# Fitting a nanobody to an Achromobacter cupin domain

A protein surface that mixes nonpolar side chains with charges and exposed backbone poses a double problem: a binder has to cover the greasy parts while compensating any polar group that it strips of water. Here that surface was a set of strands and loops on the (S)-ureidoglycine aminohydrolase cupin domain-containing protein from Achromobacter, and the binder was a nanobody (VHH).

Target sequence: MPDNNARLIRFNGGPMVDPVPGKPKQPLTGDASFLSVKAFDHQKARAGVWESTAGTFQANNAGYIEFGYIVEGACRLVDPDGTVHALEVGDAFVMPEGYSGRWEVDQAVKKIYFISVTQ

Starting nanobody: EVQLVESGGGQVETGGSLRLSCQASGSISSIFHIAWFRQRPGKEREFVATISWSSGSTTYGSSVKGRFTISRDNAKSTVYLQMNSLKPEDTAVYYCYAFRLRRSSWGQGTQVTVSS

In silico complex, binder last:
Amino acid sequence: MPDNNARLIRFNGGPMVDPVPGKPKQPLTGDASFLSVKAFDHQKARAGVWESTAGTFQANNAGYIEFGYIVEGACRLVDPDGTVHALEVGDAFVMPEGYSGRWEVDQAVKKIYFISVTQ
Amino acid sequence: EVQLVESGGGQVETGGSLRLSCQASGSISSIFHIAWFRQRPGKEREFVATISWSSGSTTYGSSVKGRFTISRDNAKSTVYLQMNSLKPEDTAVYYCYAFRLRRSSWGQGTQVTVSS
């Protein structure tokens, strides 16, 4: 059913959740640091902006599917079989549920994301 | 474009205090947050503190929590970092960072030196 009280949420059109500094849960090399801001936070979905400094770390998408779009910088995502995906500004991607590849960030990367919670 | 200018760095003895300023200009309305980072000798830049431009909410790095305070004066487009109980390991170049969707900006940095 339509909800006439629903309103468009623009990522920079109003208050966003404060930045959350972070570290990879599964670091591999370097000392990557994260800064992320949520534009939307719902029990079944999240959306926002995430950035990382240089480092390598595991992705582990247990319990969710993630769409991402690179807005600044560059990185690689490396699949468990070793396939390398170089990503730069303008590249869109999906990390399916259970994706366990690794991030490789040489300098910095920033993405917008949408996460659908599957569990 | 957003431009950031840091000031207030200098030399201070252990236990002393300094206040850093970060003045923003340009597309101010596009700023989500202003953050301070620092780069200690031989280390990568590390997060120090951040403040939301719109709400004023703050978050601190664990190594500075309880000693440093970030604040803002939106009328002056300025963010401050009050640094108390300074230690030699706080010696670093301190950088202001404007978090935006695109074209985030760094300041040029201001040196803080804490002597024994």
């Amino acid at each position: 059913m339509p909800d006439n009280n629903a309103r468009l949420i623009r990522f920079n059109g109003g208050p966003m959740v404060d930045p959350v500094p972070g570290k990879p849960k599964q670091p591999l090399t370097g000392d990557a640091s994260f800064l992320s801001v949520k534009a939307f936070d719902h029990q079944k979905a999240r959306a926002g902006v995430w950035e990382s400094t240089a480092g390598t770390f595991q992705a582990n998408n247990a319990g969710y599917i993630e769409f991402g779009y690179i807005v600044e910088g560059a990185c690689r995502l490396v699949d468990p079989d070793g396939t390398v995906h170089a990503l730069e500004v303008g590249d869109a991607f999906v990390m399916p549920e259970g994706y366990s590849g690794r991030w490789e960030v040489d300098q910095a990367v920033k993405k917008i994301y949408f996460i659908s919670v599957t569990q | 474009e957003v431009q950031l200018v840091e000031s207030g760095g200098g030399q201070v003895e252990t236990g002393g205090s300094l206040r850093l300023s970060c003045q923003a200009s340009g597309s101010i309305s596009s700023i989500f947050h202003i953050a301070w980072f620092r780069q200690r000798p031989g280390k990568e830049r590390e997060f120090v503190a951040t403040i939301s431009w719109s709400s004023g909410s703050t978050t601190y790095g664990s190594s500075v929590k309880g000693r440093f305070t970030i604040s803002r004066d939106n009328a002056k487009s300025t963010v401050y970092l009050q640094m108390n109980s300074l230690k030699p390991e706080d010696t670093a170049v301190y950088y202001c960072y404007a978090f935006r969707l695109r074209r985030s900006s760094w300041g040029q940095g201001t040196q803080v030196t804490v002597s024994s």

None of these binders was made or assayed, so all structures and binding outcomes are computed. Numbering runs sequentially along each chain, not by an antibody scheme, and all replacements are in the binder.

## Round 1: F32I, S52V, S104E

The F32I, S52V, S104E variant was predicted to bind worse than the starting design. It removed a ring from CDR1 and a hydroxyl from CDR2, and added negative charge to CDR3. Neither design could be placed reliably on the target, so contacts offered no explanation. The start remained the running best.

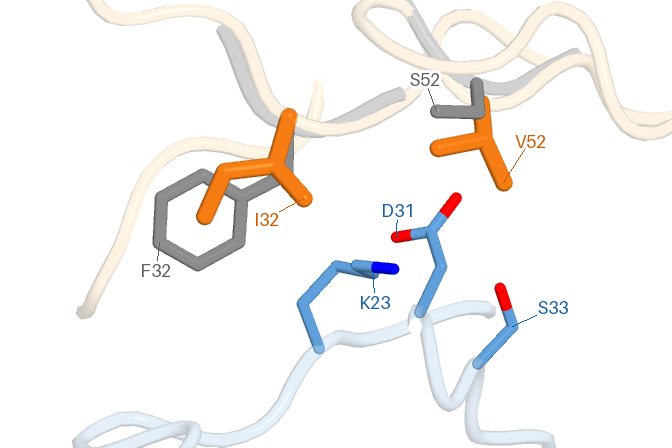
F32I and S52V near target Lys23, Asp31 and Ser33, with the old binder laid onto the new pose, old side chains gray, new ones orange and target residues blue. These views use one predicted model apiece and draw its polar contacts as dashes; the description keeps to bonds found in a majority of the models.

## Round 2: T59V, F99R

In silico, the T59V, F99R variant's affinity declined relative to the running best. A hydroxyl became a methyl in CDR2, and an aromatic ring became a flexible cation in CDR3. The binding geometry stayed uncertain, and both replacements were dropped.

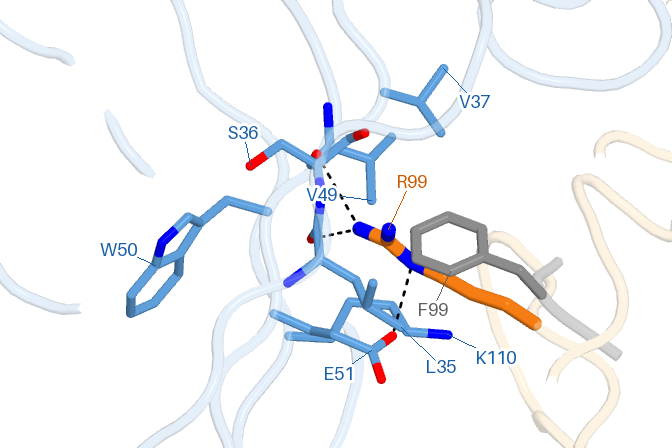
F99R with target Leu35, Val37, Val49, Glu51 and Lys110.

## Round 3: H33W, S54Y, F99I

Together, H33W, S54Y and F99I weakened predicted affinity. Adding bulky aromatics to CDR1 and CDR2 while taking one from CDR3 produced no dependable complex, and the set was discarded.

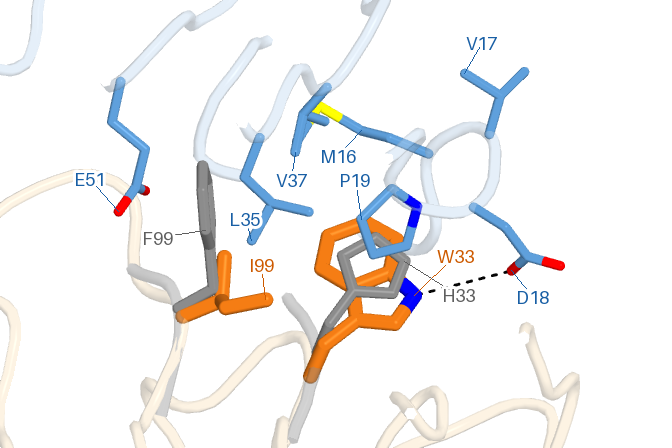
H33W and F99I with target Asp18, Pro19, Leu35 and Val37.

## Round 4: R100K, L101W

The R100K, L101W variant bound the target worse in the model. It preserved one positive charge in CDR3 and enlarged the neighboring hydrophobic residue. Its placement was unresolved, and neither replacement was kept.

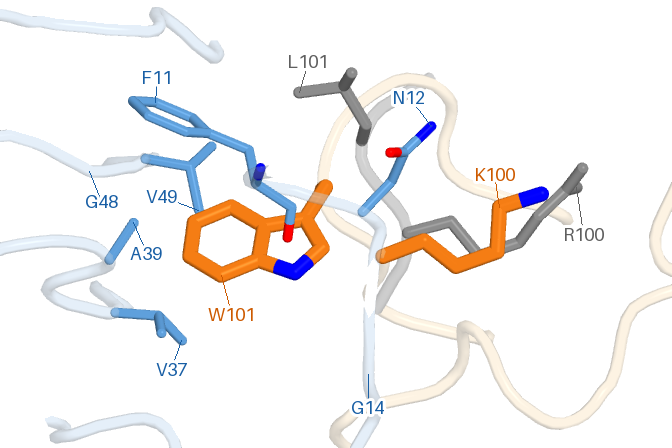
R100K and L101W with target Phe11, Asn12, Val37 and Val49.

## Round 5: F32W, Y97R, R103Q

With F32W, Y97R and R103Q, computed affinity fell below the running best. The CDR1 ring grew, while CDR3 lost an aromatic and had a positive charge relocated. No trustworthy contacts emerged, and the start was retained.

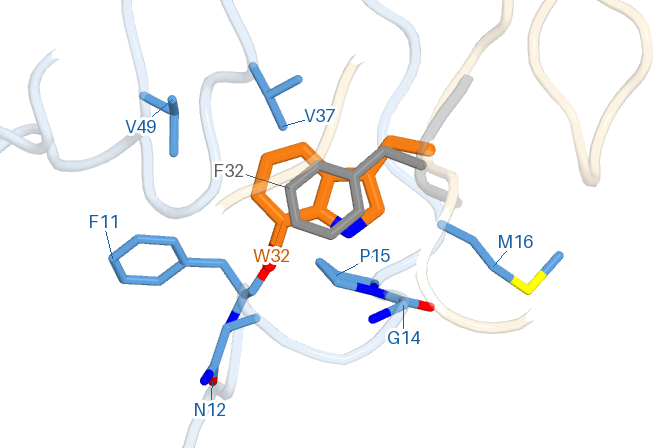
F32W with target Phe11, Gly14, Pro15, Val37 and Val49.

## Round 6: F32I, H33Q, L101F

The replacements F32I, H33Q and L101F lowered predicted affinity. They took rings out of CDR1 and put one into CDR3, again without settling the nanobody on the target. None was carried forward.

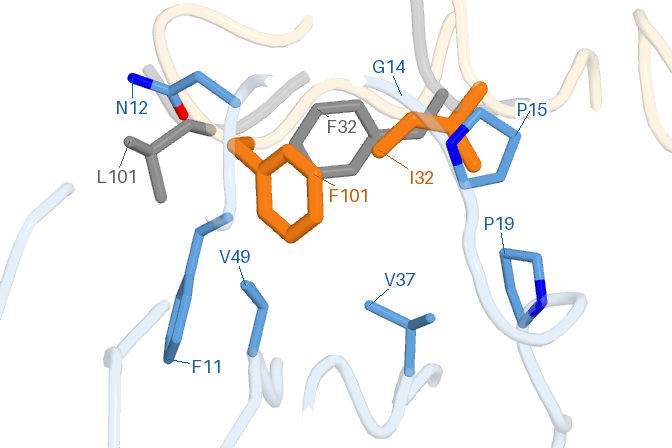
F32I and L101F with target Phe11, Pro15, Val37 and Val49.

## Round 7: Y97F, F99Y

The Y97F, F99Y variant was expected to bind worse. In effect it moved a phenolic hydroxyl between two CDR3 rings. Without a reliable complex the cause remained open, and the start stayed in place.

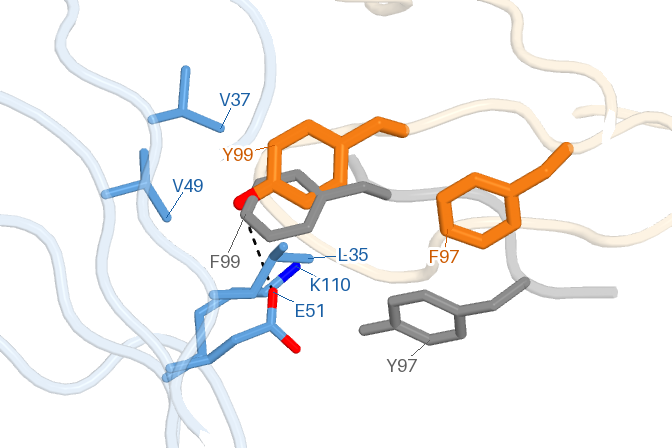
Y97F and F99Y with target Leu35, Val49, Glu51 and Lys110.

## Round 8: S54R, S57N, Y97H

In silico, the S54R, S57N, Y97H variant's affinity improved over the running best, and a credible pose appeared. Binder Asn57 lay against target Asp18 and hydrogen-bonded to it, while binder His97 hydrogen-bonded to target Glu51. Binder Arg54 only grazed the target loop from Asn12 to Gly14.

Pairing donors with the target's carboxylates may have fixed the orientation, though no single replacement could be credited. All three were carried forward.

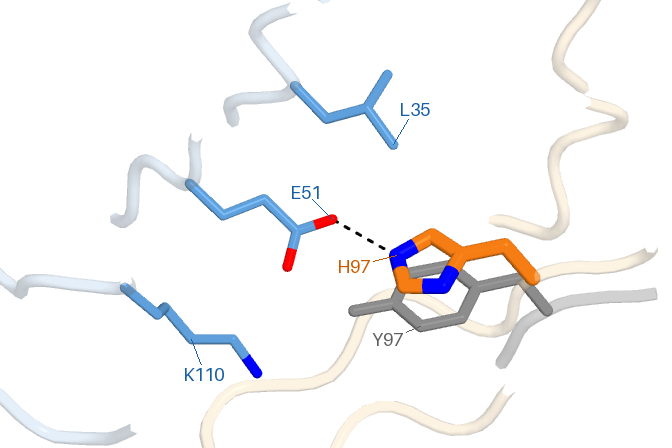
Y97H with target Leu35, Glu51 and Lys110.

## Round 9: H33S

On its own, H33S greatly improved predicted affinity. Binder His33 had rested on target Pro19 and Leu35, whereas the smaller serine touched only Pro19. Binder Ser52 gained packing and a hydrogen bond with target Asp18, and binder Phe99 reached target Pro19. In exchange, binder Phe47, Asn57 and Phe99 lost packing against target Leu35, Asp18 and Lys110, respectively.

The imidazole had plausibly been a wedge, keeping neighboring residues from seating around target Asp18 and Pro19. Ser33 joined the running best.

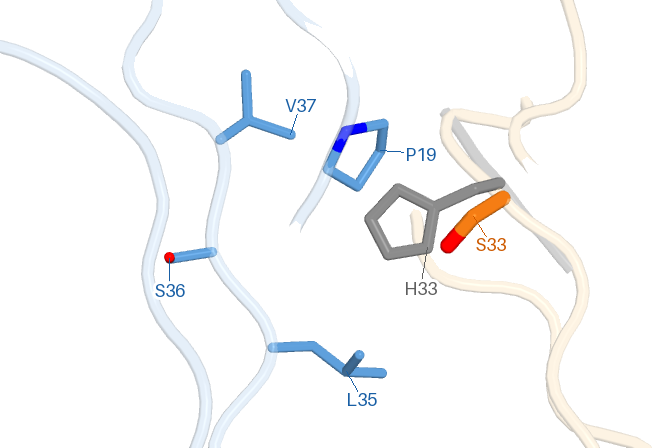
H33S with target Pro19, Leu35, Ser36 and Val37.

## Round 10: F32Y

The F32Y variant was predicted to bind about the same. Binder Phe32 had packed against target Gly14, Pro15, Val37 and Val49. Tyrosine kept the valine contacts and hydrogen-bonded to the backbone of target Phe11, but gave up Gly14 and Pro15. Gain and loss may have cancelled, and the replacement was not adopted.

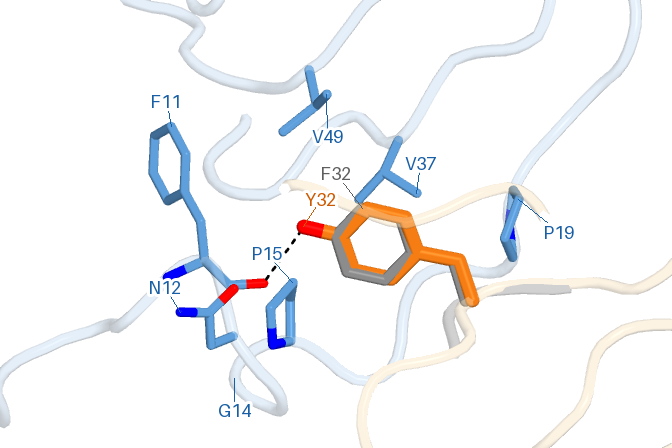
F32Y with target Phe11, Gly14, Pro15, Val37 and Val49.

## Round 11: N57F

With N57F, computed affinity was on par with the running best. Binder Asn57's hydrogen bond to target Asp18 gave way to ring packing on the same residue, and binder Glu44 gained a hydrogen bond to the backbone of target Asp31. The asparagine's bond thus seemed replaceable, perhaps because binder Ser52 also served that carboxylate. Asn57 stayed.

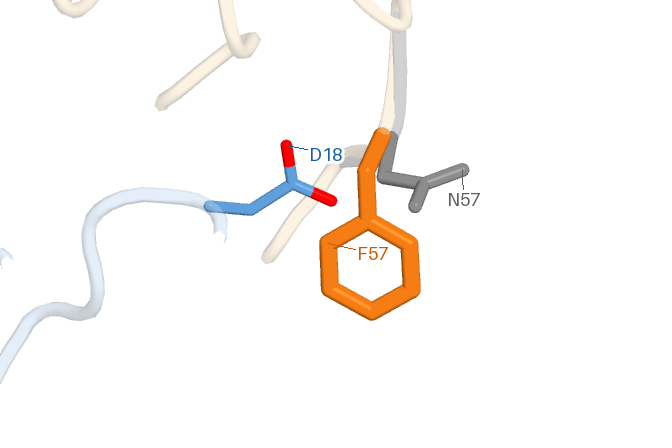
N57F with target Asp18.

## Round 12: F99T, L101N

Together, F99T and L101N sharply weakened predicted affinity. Binder Phe99 had covered target Pro19, Leu35, Ser36, Val37, Val49 and Glu51, and binder Leu101 had lain against target Phe11, Asn12 and Val49. The variant no longer docked convincingly. Small polar side chains probably could not bury this largely nonpolar patch, although their separate costs were unknown. Both were rejected.

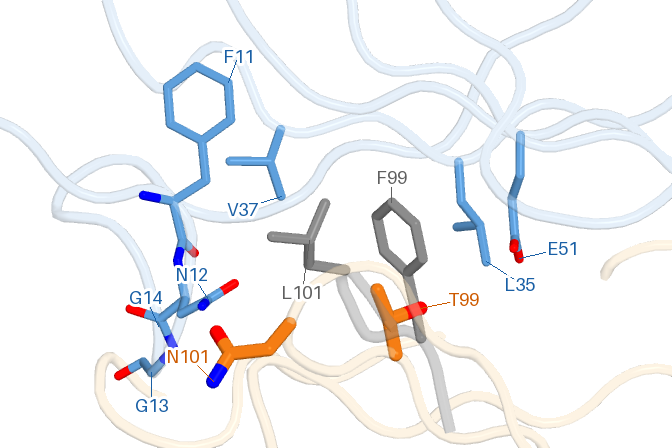
F99T and L101N, with the variant laid onto the earlier design's pose, near target Phe11, Asn12, Leu35 and Val37.

## Round 13: S30Q, F99L, S104A

The S30Q, F99L, S104A variant bound far worse in the model and had no reliable placement. Binder Ser30 had made no lasting contact, but binder Ser104 had hydrogen-bonded to target Glu51 and Lys110 and, through its backbone, to Glu72. Alanine lacks that serine's hydroxyl, and leucine, though hydrophobic, lacks the broad flat face of binder Phe99. Either loss could have mattered, and the set was dropped.

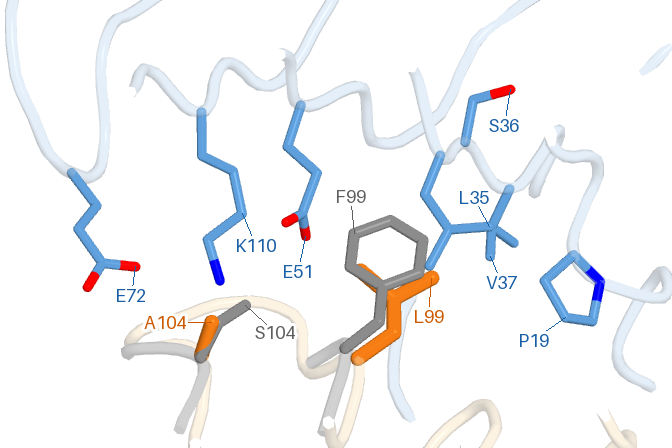
F99L and S104A with target Leu35, Val37, Glu51, Glu72 and Lys110.

## Round 14: F32Y, R103G

In silico, the F32Y, R103G variant's affinity rose above the running best. Binder Tyr32 again traded packing on target Gly14 and Pro15 for a hydrogen bond to the Phe11 backbone. Binder Arg103 had leaned on target Glu72, whereas glycine only brushed Glu72 and Lys110. Binder Asn57 regained packing on target Asp18, while hydrogen bonds were lost from binder Arg54 to target Gly14 and from the binder's Arg102 backbone to target Lys110.

Because F32Y alone had been neutral, the gain pointed to R103G, by itself or in concert with Tyr32. The contacts did not clearly explain it, but glycine may have let CDR3 bend with less strain. Both replacements were kept.

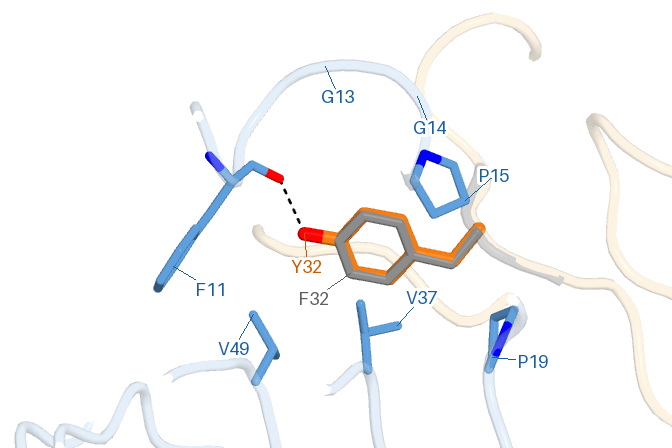
F32Y with target Phe11, Gly13, Gly14, Pro15, Val37 and Val49.

## Round 15: S52W, T59S, S104D

The replacements S52W, T59S and S104D severely reduced predicted affinity and left the pose uncertain. Binder Ser52 had hydrogen-bonded to target Asp18, binder Thr59 had touched target Pro21, and binder Ser104 had bonded to target Glu51, Glu72 and Lys110. Tryptophan may have crowded the first site, and aspartate may have been repelled by the glutamates at the last. Neither effect was isolated, and the running best stood.

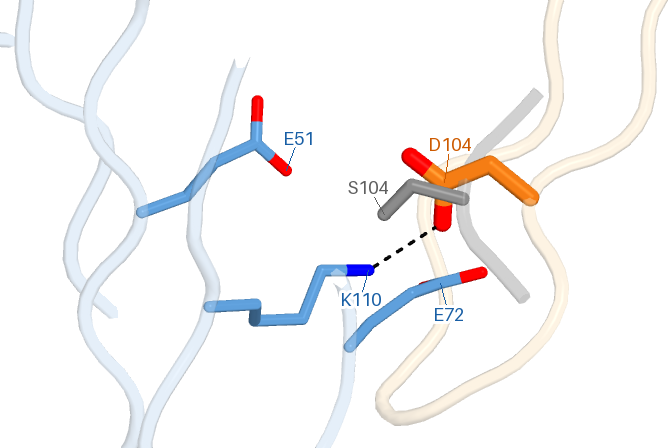
S104D with target Glu51, Glu72 and Lys110.

## Round 16: I31T, R54D, G103Q

The I31T, R54D, G103Q variant was predicted to bind far worse. Binder position 31 remained a glancing contact near target Pro15, and position 54 shifted its light touch from target Gly14 and Pro15 to Val17. Binder Gln103 made a backbone hydrogen bond to target Glu72.

Although binder Phe47, His97 and Phe99 gained packing, binder Leu101 lost its contact with target Phe11 and its backbone bond to Lys110, and binder Ser104 lost its bond to target Glu51. Removing the glycine may have displaced CDR3, but the charge reversal at 54 or the polar residue at 31 could also have contributed. None was retained.

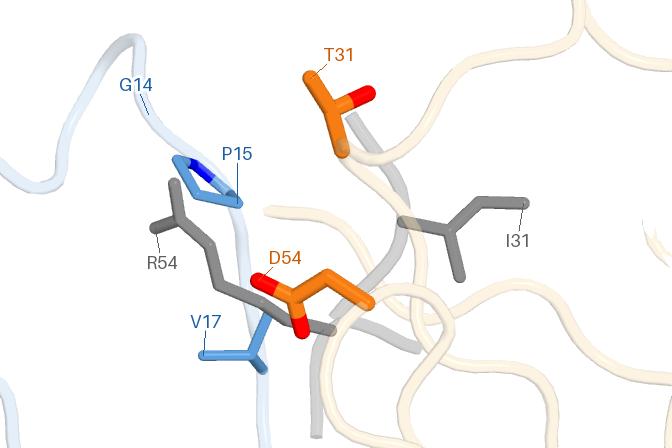
I31T and R54D with target Gly14, Pro15 and Val17.

## Round 17: I28T, T59S, H97Y

With I28T, T59S and H97Y, computed affinity improved over the running best. Binder position 28 had no persistent contact before or after, and Ser59 met target Pro21 as threonine had. The restored binder Tyr97 kept histidine's hydrogen bond to target Glu51 and added packing against Leu35 and Glu51. Binder Tyr32 and Phe47 picked up target Gly14 and Leu35, respectively, while binder Ser104 lost its bond to target Glu51.

Tyrosine's pairing of a larger ring with a donor was a plausible source of the gain, though it was not tried alone. All three replacements were kept.

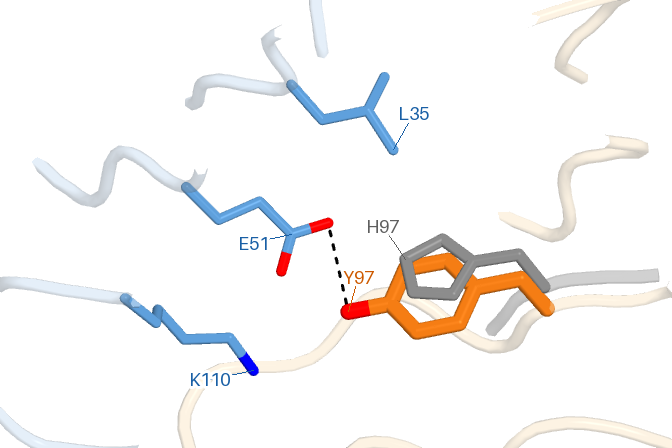
H97Y with target Leu35, Glu51 and Lys110.

## What this target wants from a binder

Round 17 gave the best design overall, predicted to bind far better than the start and with a confidently modelled interface. It carried I28T, F32Y, H33S, S54R, S57N, T59S and R103G.

Final nanobody: EVQLVESGGGQVETGGSLRLSCQASGSTSSIYSIAWFRQRPGKEREFVATISWRSGNTSYGSSVKGRFTISRDNAKSTVYLQMNSLKPEDTAVYYCYAFRLRGSSWGQGTQVTVSS

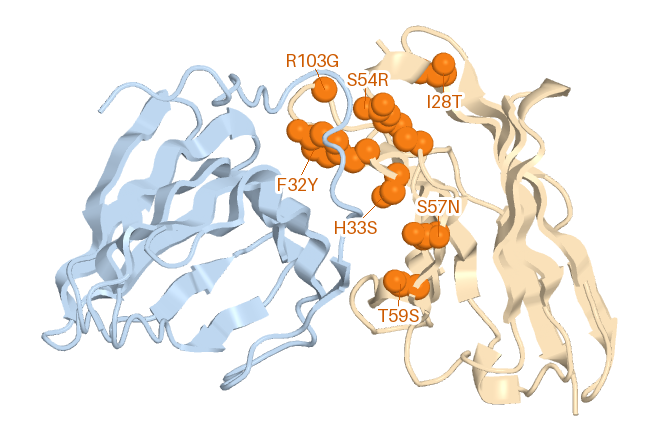
The final complex, with the target pale blue, the binder pale orange and side chains that differ from the start as orange spheres.

The predictions favored an aromatic and hydrophobic core. Binder Phe99 spread across target Leu35, Val37 and Val49, and binder Leu101 covered target Phe11 and Val49. Binder Tyr32 and Tyr97 combined packing with hydrogen bonds to the target's Phe11 backbone and Glu51, respectively. The binder's framework residues Phe37 and Phe47 also closed around target Leu35.

Around that core, the predictions favored small or neutral polar residues. Serine at binder position 33, against target Pro19, was the clearest single gain. Binder Ser52, Ser55 and Asn57 hydrogen-bonded to target Asp18, although position 57 tolerated phenylalanine. Binder Gly103 and Ser104 bonded to target Glu72, and in the final model binder Arg54 again reached the backbone of target Gly14.

The predictions argued against bulk at binder positions 33 and 52, losing the ring at 99, a polar residue at 101, and acids at 54 or 104. Except at position 33, those warnings came from combined replacements and remain inferences.